Interviewer: The target is a response regulator transcription factor from Micrococcales, possibly just one domain: MTDGREWEMPPSASAVRPGTGTITVVIVDDHLLVADAVASGLHGDHGLAVLAVAGSCAEGLAQVRRHRPRVCLLDQRLPDGLGTDLVPRLLEASPETAVLLVTGDDTVDVLHRAVRAGVMGIVRKGQRVSALRDAILRAAEGVTVLSARDVKRLLPPSGGHRPGPGEDLTPREREVLGLLVQGLAPREIASRLSISYATARNHVQSVIGKLGAHSTLEAVTIALRENIVSGP

The starting minibinder is: SSEAPNSPEYAEEIQNAFLKGFREAGYEEPEALAERAFERLIEPVIRLKERGLYDTPEERREASRAFRNAMRAIYARKDPDDIDNWLN

All structures and outcomes here are computed predictions, not laboratory measurements.

I'm tempted to drop the binder variant with Tyr10→Asp and Glu29→Val. Would I miss a better binder?

Designer: No, drop it; predicted binding falls sharply. Tyr10, in helix 1, rests against target Val34, while loop residue Glu29 has no lasting partner. The variant cannot be placed reliably on the target, and neither mutation can be blamed alone.

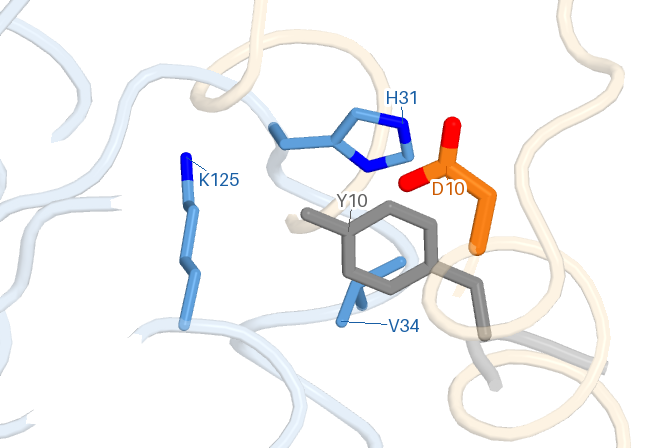
Tyr10→Asp overlaid on the parent's pose near target His31, Val34 and Lys125, with the old side chain gray, the new orange and target residues blue. In every panel, a dashed line is a polar contact in that particular model; the description keeps to bonds found in a majority of the models.

Interviewer: For Phe67→Trp, which way does binding move?

Designer: Downward, in the prediction. Both rings reach from helix 3 to target Leu33, Asp36 and Ala37. The contacts don't explain the decline, though the larger indole may fit less comfortably.

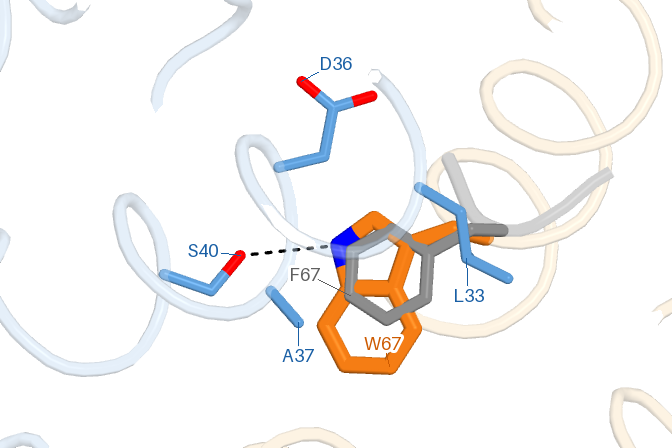
Phe67→Trp beside target Leu33, Asp36, Ala37 and Ser40.

Interviewer: Briefly, what is the expected effect of Tyr10→Asp with Glu13→Val?

Designer: It is expected to enhance binding, and this becomes the parent sequence. Asp10 still meets target Val34. In helix 1, Glu13 only grazed the target, whereas Val13 settles against its Ala37 and Val38. A nonpolar side chain plausibly suits that patch, though this trial doesn't isolate it.

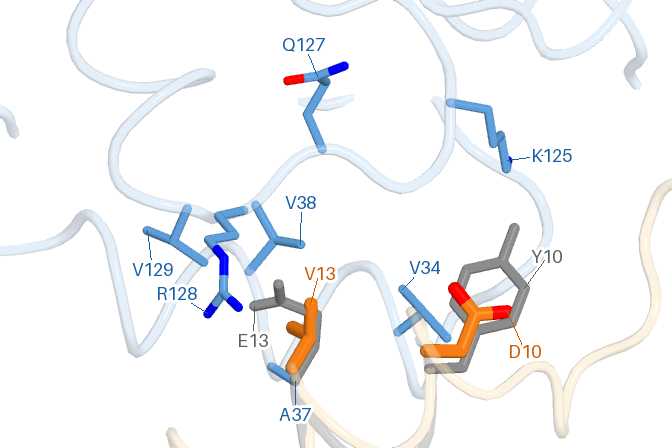
Glu13→Val and Tyr10→Asp near target Val34, Ala37, Val38 and Val129.

Interviewer: How's binding affected by Asp10→Leu?

Designer: Hardly at all, as modelled, so Asp10 stays. Either residue touches target Val34. Binder Pro5 gains contact there too, but Val13 loses target Val38, and the greasier side chain brings no net benefit.

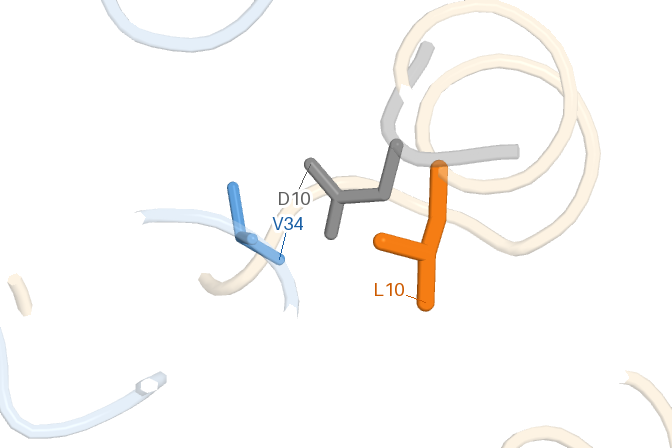
Asp10→Leu beside target Val34.

Interviewer: Is Glu24→Arg likely to reinforce the interaction?

Designer: No, it is predicted to stay as is. Glu24, in helix 1, hydrogen-bonds to the backbone of target Ala13. Arginine still touches Ala13 but trades that bond for a salt bridge to target Asp45, perhaps an even exchange.

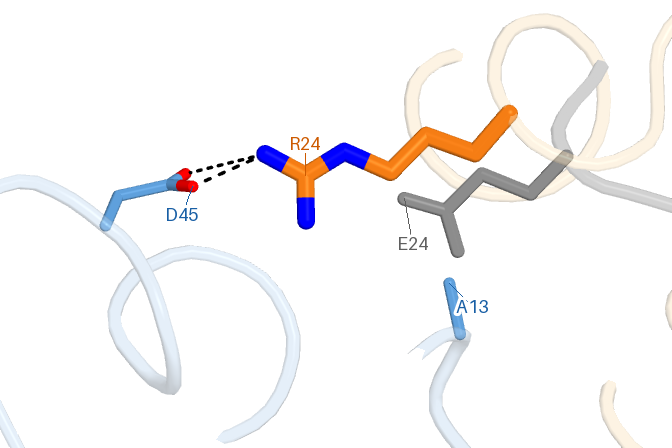
Glu24→Arg with target Ala13 and Asp45.

Interviewer: Might the Glu3→Asn variant bind more poorly?

Designer: No, predicted binding is similar. Loop residue Glu3 has a backbone hydrogen bond with target His31 and a salt bridge to Lys125, while asparagine merely brushes target Asp30. Relieving repulsion from target Asp75 may offset those losses.

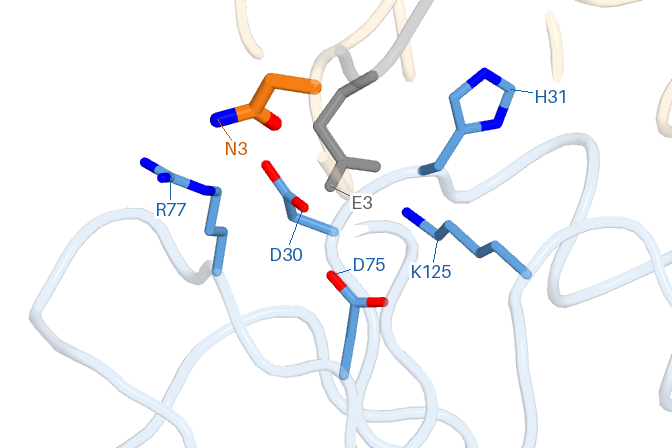
Glu3→Asn near target Asp30, His31, Asp75 and Lys125.

Interviewer: Would skipping Asp10→Gly with Arg68→Glu mean missing a better binder?

Designer: No, computed binding declines. Arg68, in helix 3, pairs with target Asp36 and hydrogen-bonds to the backbone of Glu8. Glutamate finds target Arg5 but puts negative charge beside Asp36, while Gly10 almost loses target Val34. Either change could hurt.

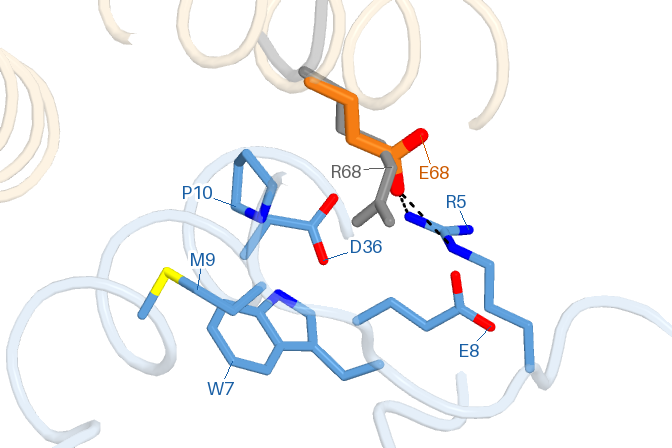
Arg68→Glu among target Arg5, Glu8, Pro10 and Asp36.

Interviewer: In which direction does Lys49→Thr shift binding?

Designer: Neither, by prediction. Lys49, in helix 2, only skims target His31, and threonine has no steady partner, so there is probably little to lose.

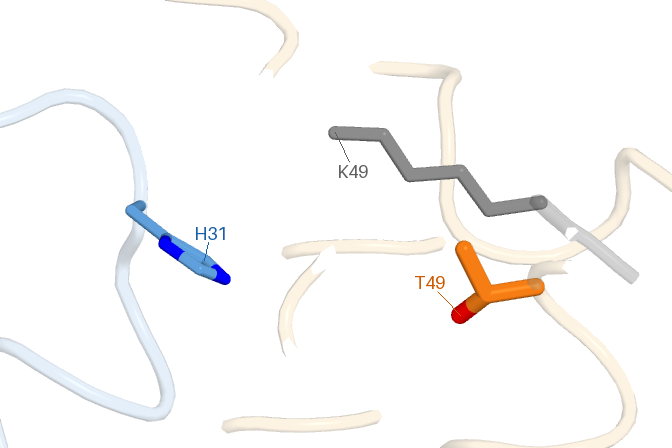
Lys49→Thr near target His31.

Interviewer: What effect should I report for Ser64→Trp with Phe67→Leu?

Designer: A large expected loss of binding. In helix 3, Ser64 touches target Leu32 and hydrogen-bonds to Asp36, while Phe67 lies against target Pro10, Leu33, Asp36 and Ala37. No dependable bound arrangement emerges for the variant. Crowding at 64 or losing the ring at 67 could be responsible.

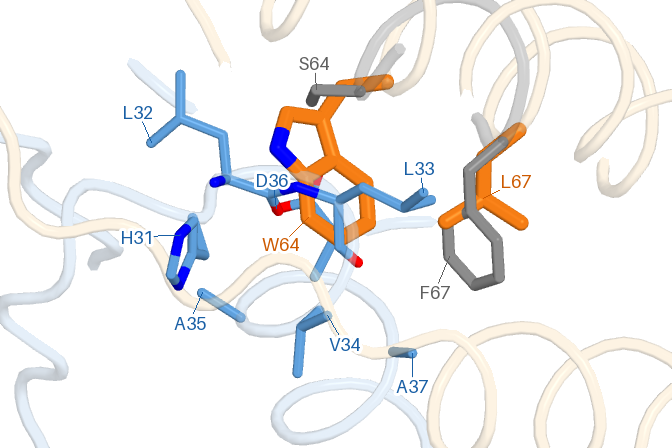
Ser64→Trp and Phe67→Leu overlaid on the parent's pose near target Leu32, Leu33, Asp36 and Ala37.

Interviewer: How's binding affected by Arg61→Val with Phe67→Arg?

Designer: Very negatively, in the prediction, with no convincing docking. The pair removes Arg61, which reaches from helix 3 to target Asp3, and replaces the ring covering target Leu33 and Ala37 with a charge. Burying that charge would probably be costly, but the effects aren't separated.

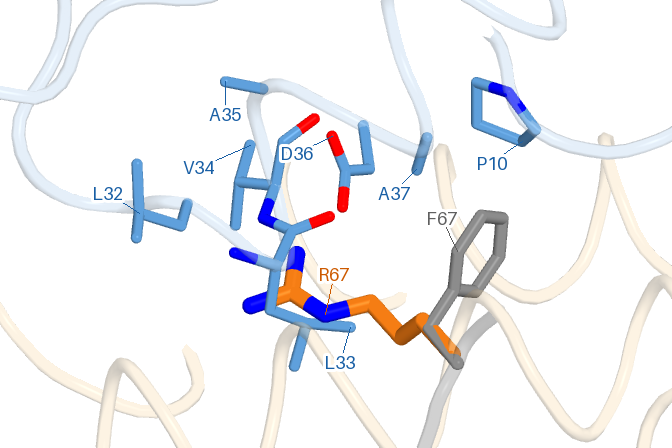
Phe67→Arg overlaid on the parent's pose near target Pro10, Leu33, Asp36 and Ala37.

Interviewer: Is Arg61→Lys likely to strengthen the interaction?

Designer: No, modelled binding holds level. Lysine keeps the positive charge and forms a salt bridge with target Asp3, which arginine already touched. Elsewhere, binder Glu12 loses its bridge to target Arg128.

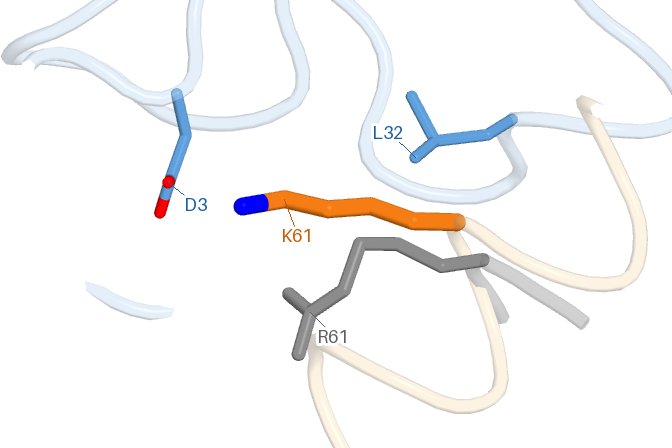
Arg61→Lys with target Asp3 and Leu32.

Interviewer: Might Arg60→Tyr weaken binding?

Designer: No, similar binding is expected. This helix 3 position gives up a salt bridge with target Asp30 and lays a ring against His31. Binder Ser1 also gains hydrogen bonds to the target, which may help compensate.

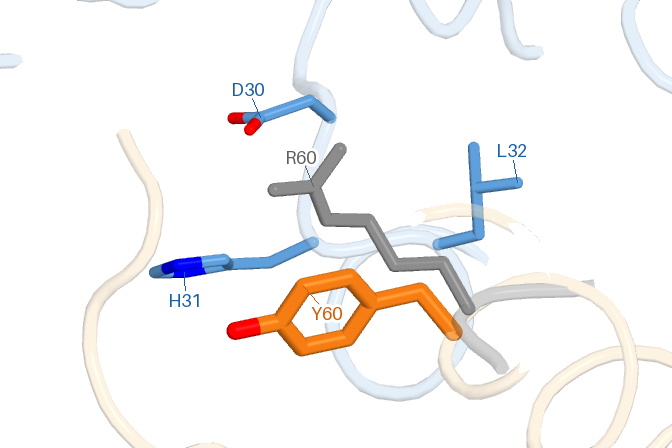
Arg60→Tyr beside target Asp30, His31 and Leu32.

Interviewer: If I drop Lys49→Arg, am I missing a better binder?

Designer: No, it is predicted to bind about the same. Like threonine, arginine loses the faint contact with target His31. Other contacts shift around target Trp7 through Ser12 without a net gain.

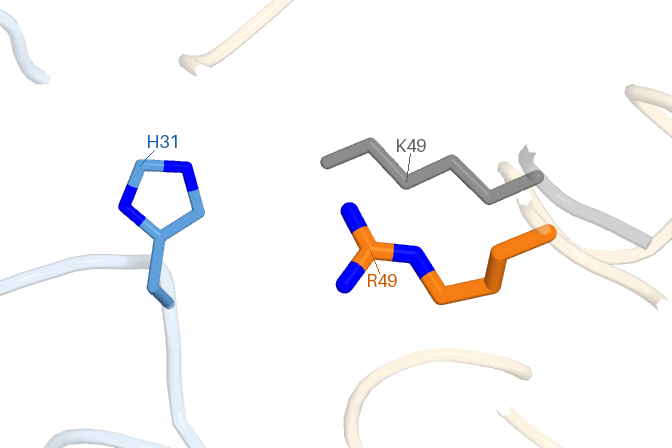
Lys49→Arg near target His31.

Interviewer: For Arg60→Gln, what is the direction of any change?

Designer: Upward: predicted binding improves, and Gln60 joins the parent sequence. The bridge to target Asp30 goes, but glutamine nestles against target His31 and Leu32 and hydrogen-bonds to the Leu32 backbone. Since tyrosine also reaches His31 without helping, the amide's fit to that backbone may be what matters.

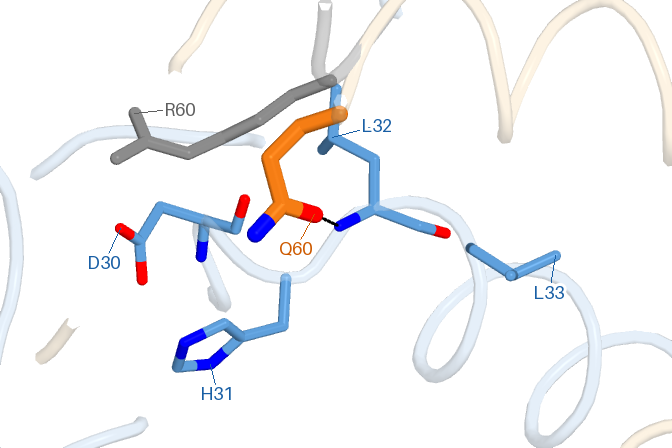
Arg60→Gln with target Asp30, His31, Leu32 and Leu33.

Interviewer: In short, what should I expect from Tyr54→Leu?

Designer: Essentially no effect on predicted binding. This loop tyrosine has no consistent contact in the parent sequence. Leucine reaches target Leu33, a reasonable nonpolar match, but binder Glu12 loses its bridge to target Arg128.

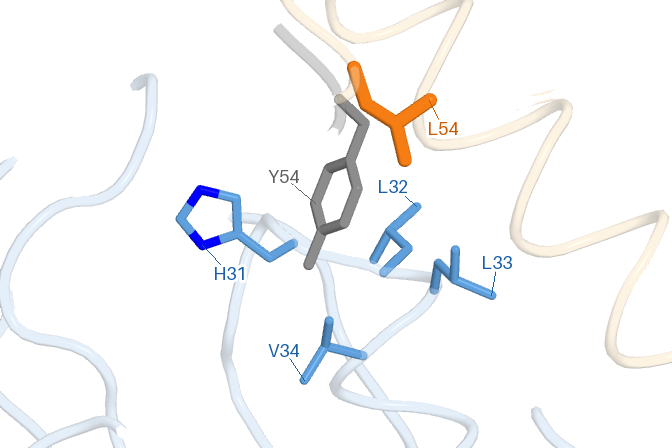
Tyr54→Leu near target His31, Leu32, Leu33 and Val34.

Interviewer: How's binding affected by Ile14→Trp with Tyr75→Phe?

Designer: It is predicted to be far worse, and the binder's placement becomes uncertain. Ile14, in helix 1, fits against target Leu33 and Ala37, while Tyr75, in helix 3, lies on target Pro10 and Pro11. Tryptophan may be too bulky, though the lost tyrosine hydroxyl could also matter.

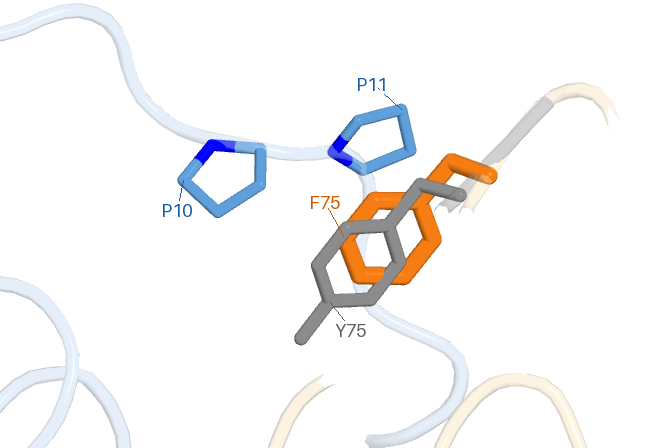
Tyr75→Phe overlaid on the parent's pose beside target Pro10 and Pro11.

Interviewer: Is the interaction likely to be reinforced by Glu59→Gly?

Designer: Yes, that is the prediction, and Gly59 is kept. Neither residue at this helix 3 position holds on to the target. Binder Leu41 gains contact with target Leu33, perhaps through a small repositioning, but the contacts offer no direct explanation.

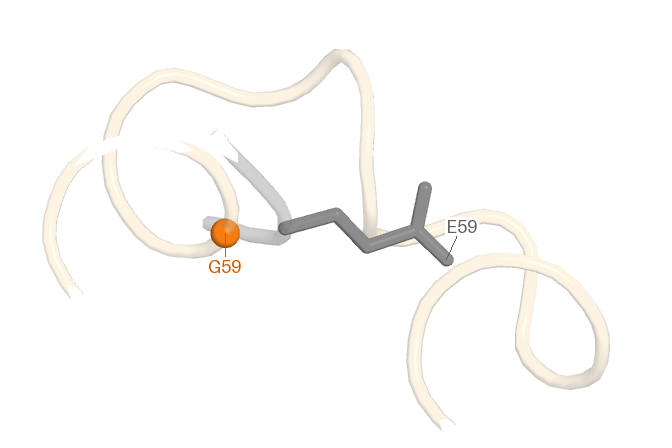
Glu59→Gly, with no target residue close enough to be drawn.

Interviewer: Which design comes out best overall?

Designer: The one carrying Tyr10→Asp, Glu13→Val, Glu59→Gly and Arg60→Gln, which has a confidently modelled interface and is predicted to bind far better than the start: SSEAPNSPEDAEVIQNAFLKGFREAGYEEPEALAERAFERLIEPVIRLKERGLYDTPEGQREASRAFRNAMRAIYARKDPDDIDNWLN

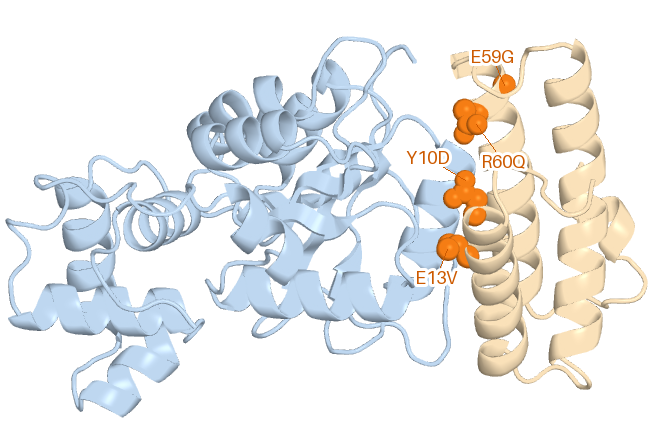
The final complex, with the target pale blue, the binder pale orange and side chains that differ from the start as orange spheres.

Interviewer: What does this target want from a binder?

Designer: The predictions favor nonpolar cover for the target helix bearing Leu33, Ala37 and Val38, supplied by binder Val13, Ile14, Ala17, Leu41, Ala63 and Phe67. Around that core, they favor Gln60 bonding to the target backbone, small polar Ser64 and positive Arg68 meeting target Asp36, and aromatic Tyr75 on target Pro10 and Pro11. Several of these roles rest on contacts rather than isolated mutations.

The single substitutions tried at binder positions 3, 10, 24, 49, 54 and 61 matter little. The predictions argue against enlarging Phe67 to tryptophan. Less certainly, because the mutations come in pairs, they also discourage bulk at 14 or 64, leucine or arginine at 67, and negative charge at 68.